Student: The target is an alpha/beta hydrolase fold-3 domain-containing protein.

Target sequence: MTDSPSQELSRHPADDSIGRLAELIGGDPMSRIDADMKHVLDGLADMGARSLELLSPEAARRQPRAAEAISAILGRQGRTRPDDGIAVEDIVIPGAESELPARIYRPMGLLSRLNPVVLYFHGGGFVTGDLDSHDASARALARRTGAIVVSVGYRLAPEHRFPAAHEDAWAAWLWMTAGIKALAGDPKRLALAGEDAGANLAAHVALRARDARGAQPVHQLLIHPIAGNDLTTPSYGQTLRARPIGLPAMRWRFRQLLGDEAEAGDGRINLVAQQDWAGVAPATLILAEIDPLRSEGEALAEALEQAGVAVNCWTYEGVTQGFFGLGLVVTKALFAQSDAADALGKAFAPARHS

Starting binder: MTKEYAKELLKKYSEAIELLEELAEKYKDSDKELVTIIESALEESEVSYKITEKYPDSEELADFAEAFLKGVEKFIKALQ

Structure prediction before any mutation:
């Protein structure tokens, strides 16, 4: 007879005995993870990454990042990061209530006189992330599409609770479209993109642009969007303790974001319940199998489709939330980047006339 | 068969949730991390219960719910 879990934990005088007790709870949400995806997550854990729900927002923002894990993997493989030909410029733009940092990615060898432009919003559940955390995703989009990509450092919760990020995303759109000539941008080839929280912001801006009757995006790229307020969907049940994000991490994000729980019902949070999508820009949704957000991403795709919006919705098996920027070391991320770029490229192509 | 499986899981989850509520009270003044873990286990069990209730015909969801429940039961035993 082997020792009980409690007895086994007490035999290890390490100072993480409570952490070992927590490990008893999990099911097996990671059993279907691809080896290369797991390699990145294990690398982050080896660097000291901890579950978000155990951290203050400030500590969560200081966690090891995917770029560091990728660098370690490449180093052990004897590989170096390729030169992607992207010129980067950090700027300051007007937000809703304050100036915001932003970053312009220019694919120098692919530029022409007028270029497609993507306004990009990073992930991190409205609480974490910045221009650096999702640098790889923005670079991949610029390189693969030939578009100029503008990444926005919108205000974060809890310092700036809902709807601060949404108002900043709109302000960034207004700034970009008003100054599109200064960006060498083509006002007829604008797109929106974002990951998790940033995908929510991208969809919000797409809807608001339709209603405002100003400049219109030709496409929205929504990477595993935060799109609902129902934490009892099938994907939540399949990922209760998944890495990097499961149910506790999502509850932690919402607690930081919302000043009042009733705000989860606001149409800017609960996109799935939105009734009026007709006429918004065509959408491509990139979903991860091992992600509590998968079910609400599928539901958002269905809501858009039912409203007559052209939609691609692709689920990548064996990967988790946050996979999109990992193309150097995760095969499914490379495929997702290629598929996303193809969709954007088609949207940027000149219309054929009859 | 699947609805009977889901019904049995719901019964076991109800029992686990009651025990977790008792543990949360028992340990309310203990180590902050332990309190957080107990409360998280309770919330996760309640969510898994609701999902099992909403989708009683899904064998796949029931399998995930049962695997999670077994972990919760080990956790409860470790703290009793």
């Amino acid at each position: 007879m082997t020792d009980s879990p409690s007895q086994e934990l007490s035999r290890h005088p390490a100072d993480d005995s409570i952490g070992r007790l927590a490990e008893l709870i999990g099911g097996d949400p990671m059993s279907r993870i691809d080896a290369d995806m797991k390699h990145v997550l294990d690398g982050l854990a080896d660097m000291g990454a901890r579950s978000l729900e155990l951290l203050s927002p400030e500590a969560a923002r200081r966690q090891p990042r995917a770029a560091e894990a990728i660098s370690a993997i490449l180093g052990r493989q004897g590989r170096t990061r390729p030169d992607d030909g992207i010129a980067v410029e950090d700027i300051v733009i007007p937000g809703a209530e304050s100036e915001l940092p932003a970053r312009i990615y220019r694919p120098m060898g692919l530029l022409s006189r007028l270029n497609p432009v993507v306004l990009y919003f990073h992930g991190g559940g409205f609480v974490t992330g910045d221009l650096d955390s999702h640098d790889a995703s923005a670079r991949a989009l610029a390189r693969r599409t030939g578009a100029i990509v503008v990444s926005v450092g919108y205000r974060l919760a809890p310092e700036h609770r809902f709807p601060a990020a949404h108002e900043d995303a709109w302000a960034a759109w207004l700034w970009m479209t008003a100054g599109i000539k200064a960006l060498a941008g083509d006002p007829k080839r604008l797109a929106l993109a974002g990951e998790d929280a940033g995908a929510n912001l991208a969809a919000h801006v797409a809807l608001r642009a339709r209603d405002a009757r100003g400049a219109q995006p030709v496409h929205q790229l929504l990477i595993h969007p935060i799109a609902g307020n129902d934490l009892t969907t099938p994907s939540y049940g399949q990922t209760l303790r998944a890495r990097p994000i499961g149910l506790p991490a999502m509850r932690w994000r919402f607690r930081q974001l919302l000043g009042d729980e009733a705000e989860a019902g606001d149409g800017r949070i609960n996109l799935v319940a939105q009734q009026d999508w007709a006429g918004v820009a065509p959408a491509t949704l990139i979903l991860a199998e091992i992600d509590p957000l998968r079910s609400e991403g599928e539901a958002l795709a269905e809501a858009l489709e039912q409203a007559g919006v052209a939609v691609n919705c692709w689920t990548y098996e064996g990967v988790t939330q946050g996979f999109f920027g990992l193309g150097l070391v995760v095969t499914k991320a490379l495929f997702a980047q290629s598929d996303a770029a193809d969709a954007l490229g088609k949207a940027f192509a000149p219309a054929r006339h009859s | 068969m699947t609805k009977e499986y889901a019904k049995e899981l719901l019964k076991k989850y109800s029992e686990a949730i009651e025990l977790l509520e008792e543990l949360a009270e028992k340990y309310k003044d203990s180590d902050k991390e332990l309190v957080t873990i107990i409360e998280s286990a309770l919330e996760e069990s309640e969510v898994s219960y609701k999902i099992t209730e909403k989708y009683p015909d899904s064998e796949e969801l029931a399998d995930f719910a049962e695997a999670f429940l077994k972990g919760v039961e080990k956790f409860i035993k470790a703290l009793q």

All structures and effects on binding here are computed, not measured. What does T36I/E43D/A78I do in the first round?

Tutor: Predicted affinity falls sharply, so the starting binder remains the working design. Its Glu43 forms a salt bridge with target Arg251, while its Thr36 and Ala78 only graze target leucines. The variant cannot be placed reliably, leaving the cause open.

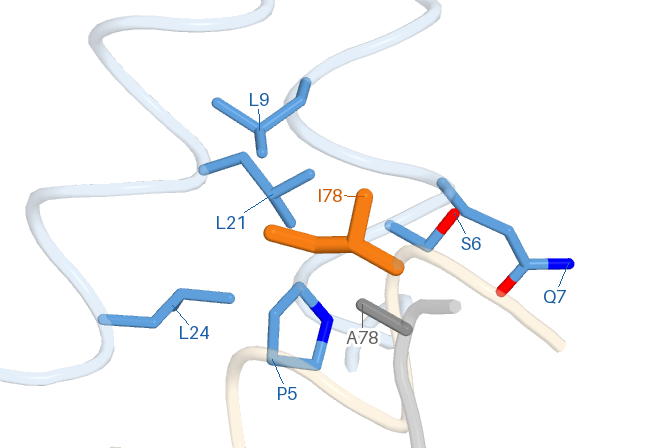
A78I overlaid on the earlier pose, with the old side chain gray, the new one orange, and target residues including Leu21 and Leu24 blue. Here and below, any dashes link polar atoms that lie close in one sampled model; a bond that most other predictions lack is treated as absent in the text.

Student: What about E44K/L61Y/A78H?

Tutor: Predicted binding is much weaker, with no dependable pose. Binder Glu44 pairs with target Arg241, so lysine could turn attraction into repulsion, though the two bulkier replacements may also contribute.

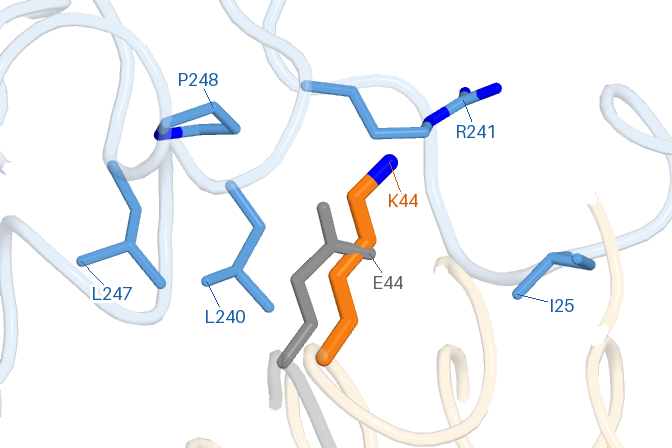
E44K beside target Arg241, Leu247 and Pro248.

Student: And I37A/L61Q/G71S?

Tutor: These edits are predicted to destabilize the complex greatly. Binder Ala37 loses isoleucine's packing against target Ile18 and Ala22, and binder Gln61 only brushes target Pro234. The pose shifts, and new contacts, including a hydrogen bond from binder Ser71 to the target's Gly26 backbone, apparently cannot replace the lost packing.

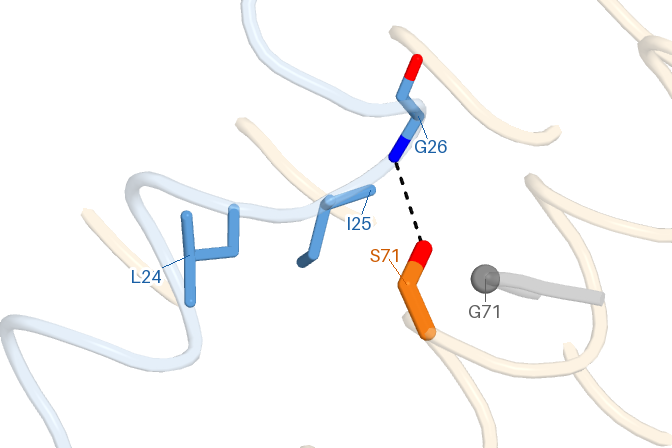
G71S near target Leu24, Ile25 and Gly26.

Student: How does S48T/F64N fare?

Tutor: Predicted affinity falls. Binder Phe64 rests against target Gln238, which the smaller asparagine hardly reaches, while either residue at binder position 48 just skims target Leu240. The binder's Ser40 hydrogen bond and Glu44 packing with target Arg241 also disappear.

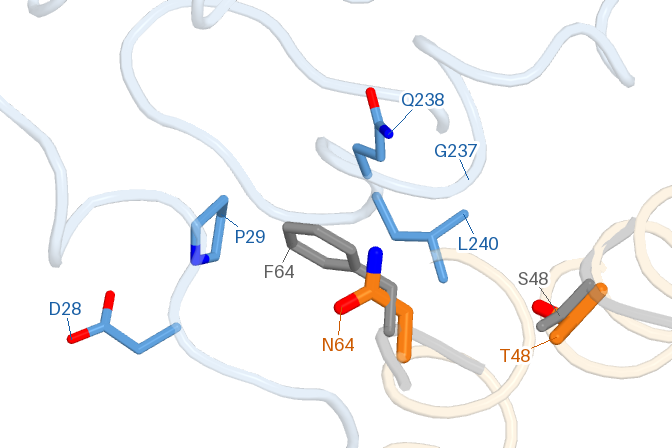
S48T/F64N with target Gly237, Gln238 and Leu240.

Student: What happens with K28A/E43D?

Tutor: Predicted binding is stronger, and this becomes the working design. Binder Asp43 keeps the salt bridge to target Arg251 with a shorter side chain, and binder position 28 has no lasting target contact either way. The binder's Ser40 loses its hydrogen bond to target Arg241, so the contacts do not explain the gain.

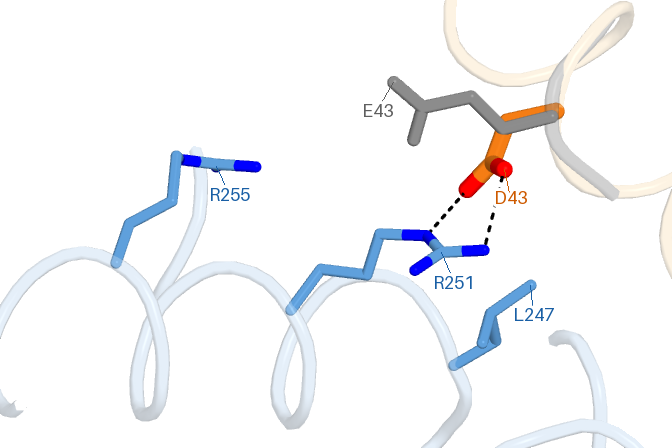
E43D beside target Leu247, Arg251 and Arg255.

Student: What does F68E do on that background?

Tutor: Predicted affinity falls steeply. Binder Phe68 lies against target Ile25, Gly26 and Leu240, whereas glutamate retains only Leu240. Binder Glu33 also loses contact with target Ile18. A charged carboxylate probably suits the largely nonpolar patch around position 68 poorly.

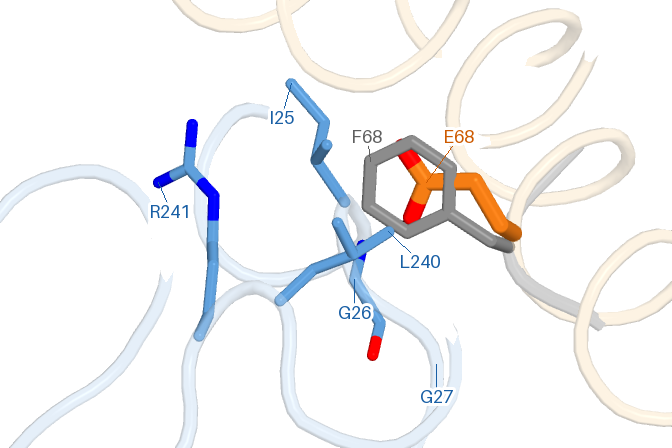
F68E among target Ile25, Gly26 and Leu240.

Student: And E33D?

Tutor: Predicted binding is far weaker. Binder Glu33 leans on target Ile18, and the aspartate variant has no trustworthy pose. The charge is unchanged, so the reach or packing of one extra methylene may matter here.

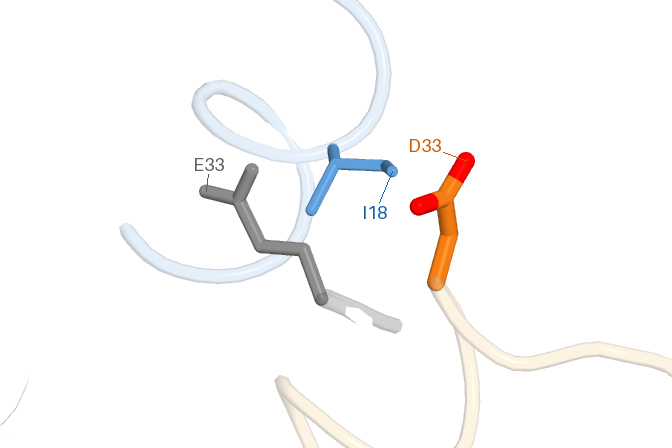
E33D superimposed on the earlier pose beside target Ile18.

Student: What comes of S40F/F75L?

Tutor: The pair is predicted to destabilize the complex severely, and no convincing pose emerges. Binder Ser40 sits at the edge of target Arg241 and Pro248, where a ring might crowd. Binder Phe75 covers target Leu21 and Ile25, which leucine might do less well. Either edit could be responsible.

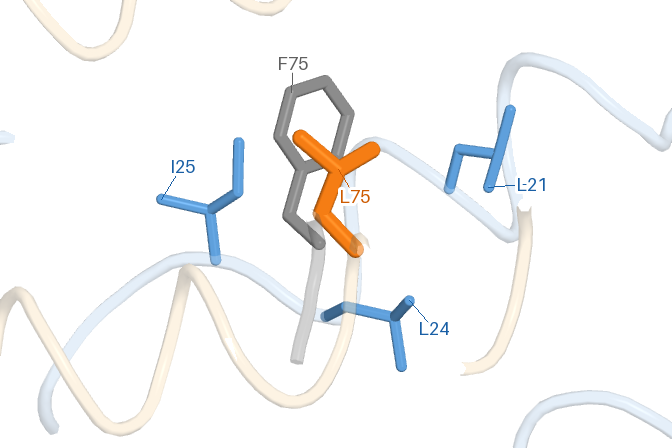
F75L laid over the earlier pose, with target Leu21, Leu24 and Ile25.

Student: How about A78L/L79Q?

Tutor: Predicted affinity falls a long way, again without a reliable pose. Binder Leu79 contacts target Leu21, and glutamine would make that spot polar. Every variant so far that enlarges binder Ala78 has lost its pose, suggesting limited room, but none changes it alone.

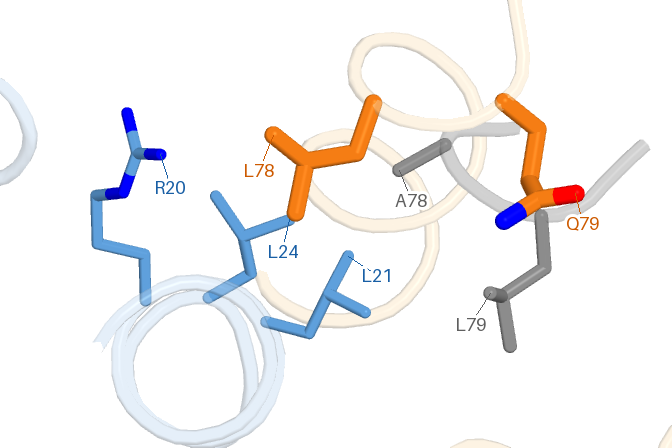
A78L/L79Q overlaid on the earlier pose near target Arg20, Leu21 and Leu24.

Student: And K54E/L61E?

Tutor: Predicted binding is much weaker, and the binder's placement is uncertain. Its Lys54 forms a salt bridge with target Asp230 and hydrogen bonds with target Thr232, so glutamate would probably face a like charge. The other edit puts a charge where binder Leu61 meets target Pro234 and Gln238.

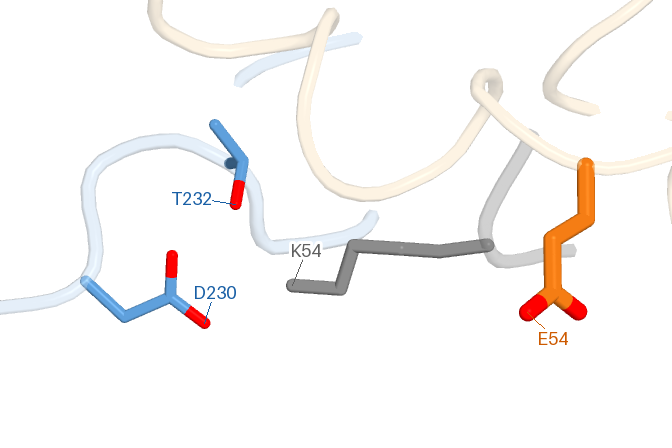
K54E placed on the earlier pose beside target Asp230 and Thr232.

Student: What does F68H do?

Tutor: It is predicted to stabilize the complex and joins the working design. Binder His68 keeps the packing against target Ile25 and Leu240, though not Gly26. Elsewhere, binder Glu33 and Ile37 gain contact with target Leu54, and binder Ser40 with target Pro248. Unlike glutamate, histidine preserves a flat, mostly uncharged ring, and its smaller size may let the neighboring helix settle closer.

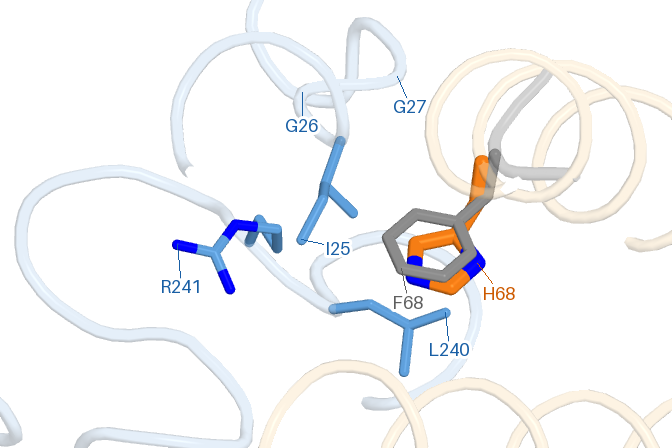
F68H among target Ile25, Gly26 and Leu240.

Student: What about Y27H/S58D?

Tutor: Predicted affinity is essentially unchanged, so neither edit is kept. Binder positions 27, in the first helix, and 58, in a loop, make no persistent target contact before or after. A new contact between binder Leu61 and target Gly237 brings no evident benefit.

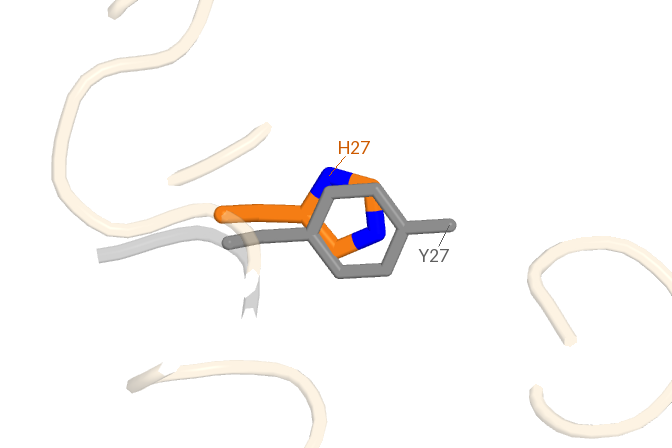
Y27H, with no target residue near enough to show.

Student: How does H68F/F75Y turn out?

Tutor: Predicted binding is far weaker, with no credible pose. Restoring binder Phe68 merely recreates an earlier working design that docks well, which points to F75Y for the lost pose. Tyrosine's hydroxyl may be hard to accommodate against nonpolar target Leu21 and Ile25.

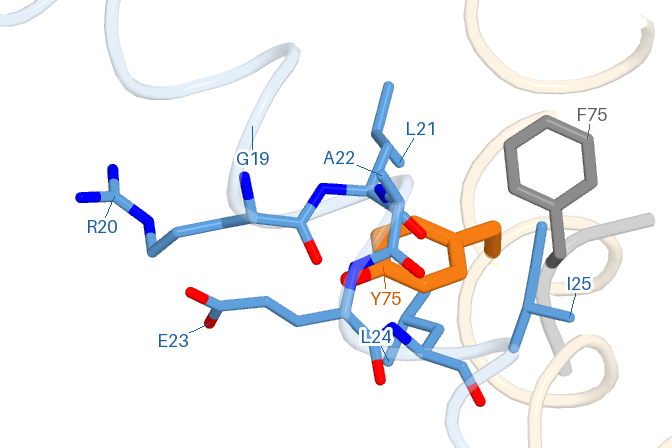
F75Y superimposed on the earlier pose near target Leu21, Leu24 and Ile25.

Student: And E60D/A67V/F75H?

Tutor: Predicted affinity falls. Binder Asp60 keeps the salt bridge to target Arg32 and adds a hydrogen bond to target Gln238, while binder Val67, like alanine, only grazes target Asp28. However, binder His75 loses phenylalanine's hold on target Leu21 and Ile25, and binder Asp31 and Glu33 let go of target Ile18. These losses plausibly outweigh the new bond.

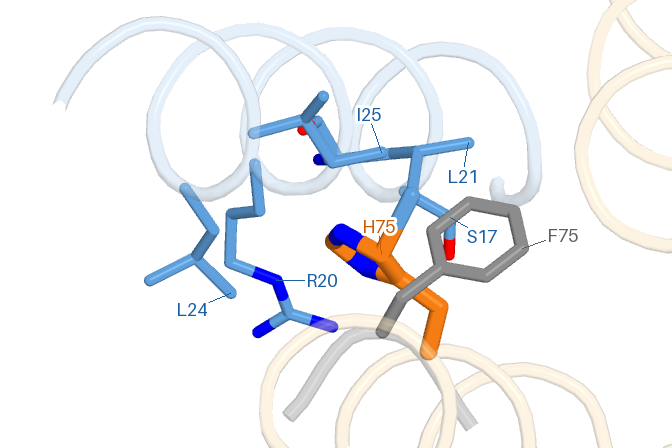
F75H beside target Leu21, Leu24 and Ile25.

Student: What happens with E21K/T36I/A67Q?

Tutor: Predicted affinity rises, and the working design takes all three edits. Binder Gln67 reaches the backbone of target Asp28 with a hydrogen bond that alanine's side chain cannot make. Binder Ile36 meets target Glu53 and Leu54 as threonine does, perhaps matching the leucine better, although binder Ile37 loses its contact there. Binder position 21 stays off the interface. No edit can be credited alone.

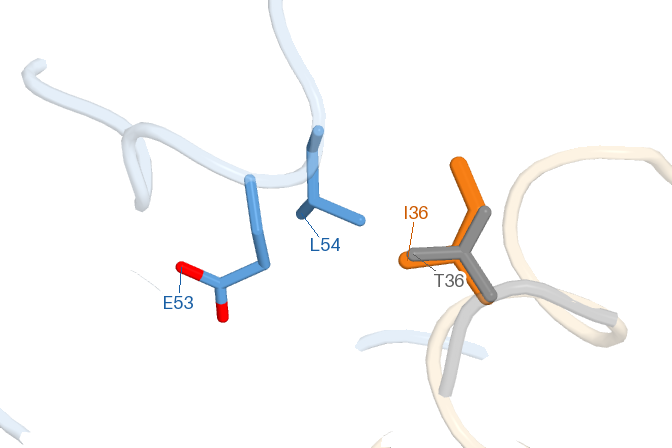
T36I against target Glu53 and Leu54.

Student: Which design is best overall?

Tutor: The one carrying E21K/K28A/T36I/E43D/A67Q/F68H. Its predicted binding is far stronger than the starting binder's, and its interface is modelled with confidence.

Final sequence: MTKEYAKELLKKYSEAIELLKELAEKYADSDKELVIIIESALDESEVSYKITEKYPDSEELADFAEQHLKGVEKFIKALQ

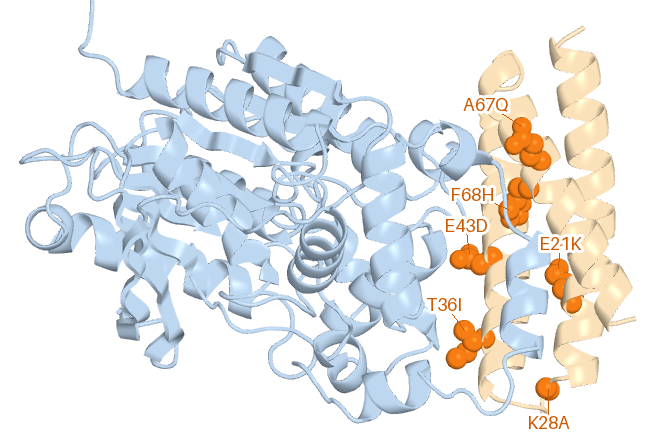
The whole final complex, with the target pale blue, the binder pale orange, and side chains that differ from the start as orange spheres.

Student: So what does this target want from a binder?

Tutor: The predictions favor nonpolar packing from the binder's second and third helices. Binder Ile37 and Phe75 cover the target helix bearing Ile18, Leu21 and Ile25, while binder Val47, Ile51, Leu61 and Phe64 meet the target stretch from Thr232 to Leu247. At binder position 68, histidine does best of the residues tried.

They also favor matched charges: binder Glu33, Asp43, Glu44 and Glu60 face target Arg50, Arg251, Arg241 and Arg32, respectively, and binder Lys54 faces target Asp230. The binder's nonpolar Ile36 and hydrogen-bonding Gln67 are supported as part of a combination.

The clearest things to avoid in the binder are glutamate at 68, aspartate at 33 and tyrosine at 75. Other replacements of Phe75, charge reversals at 44 or 54, smaller or polar residues at 37, 61 or 64, and bulk at 78 also look unfavorable, though that evidence comes from combined edits.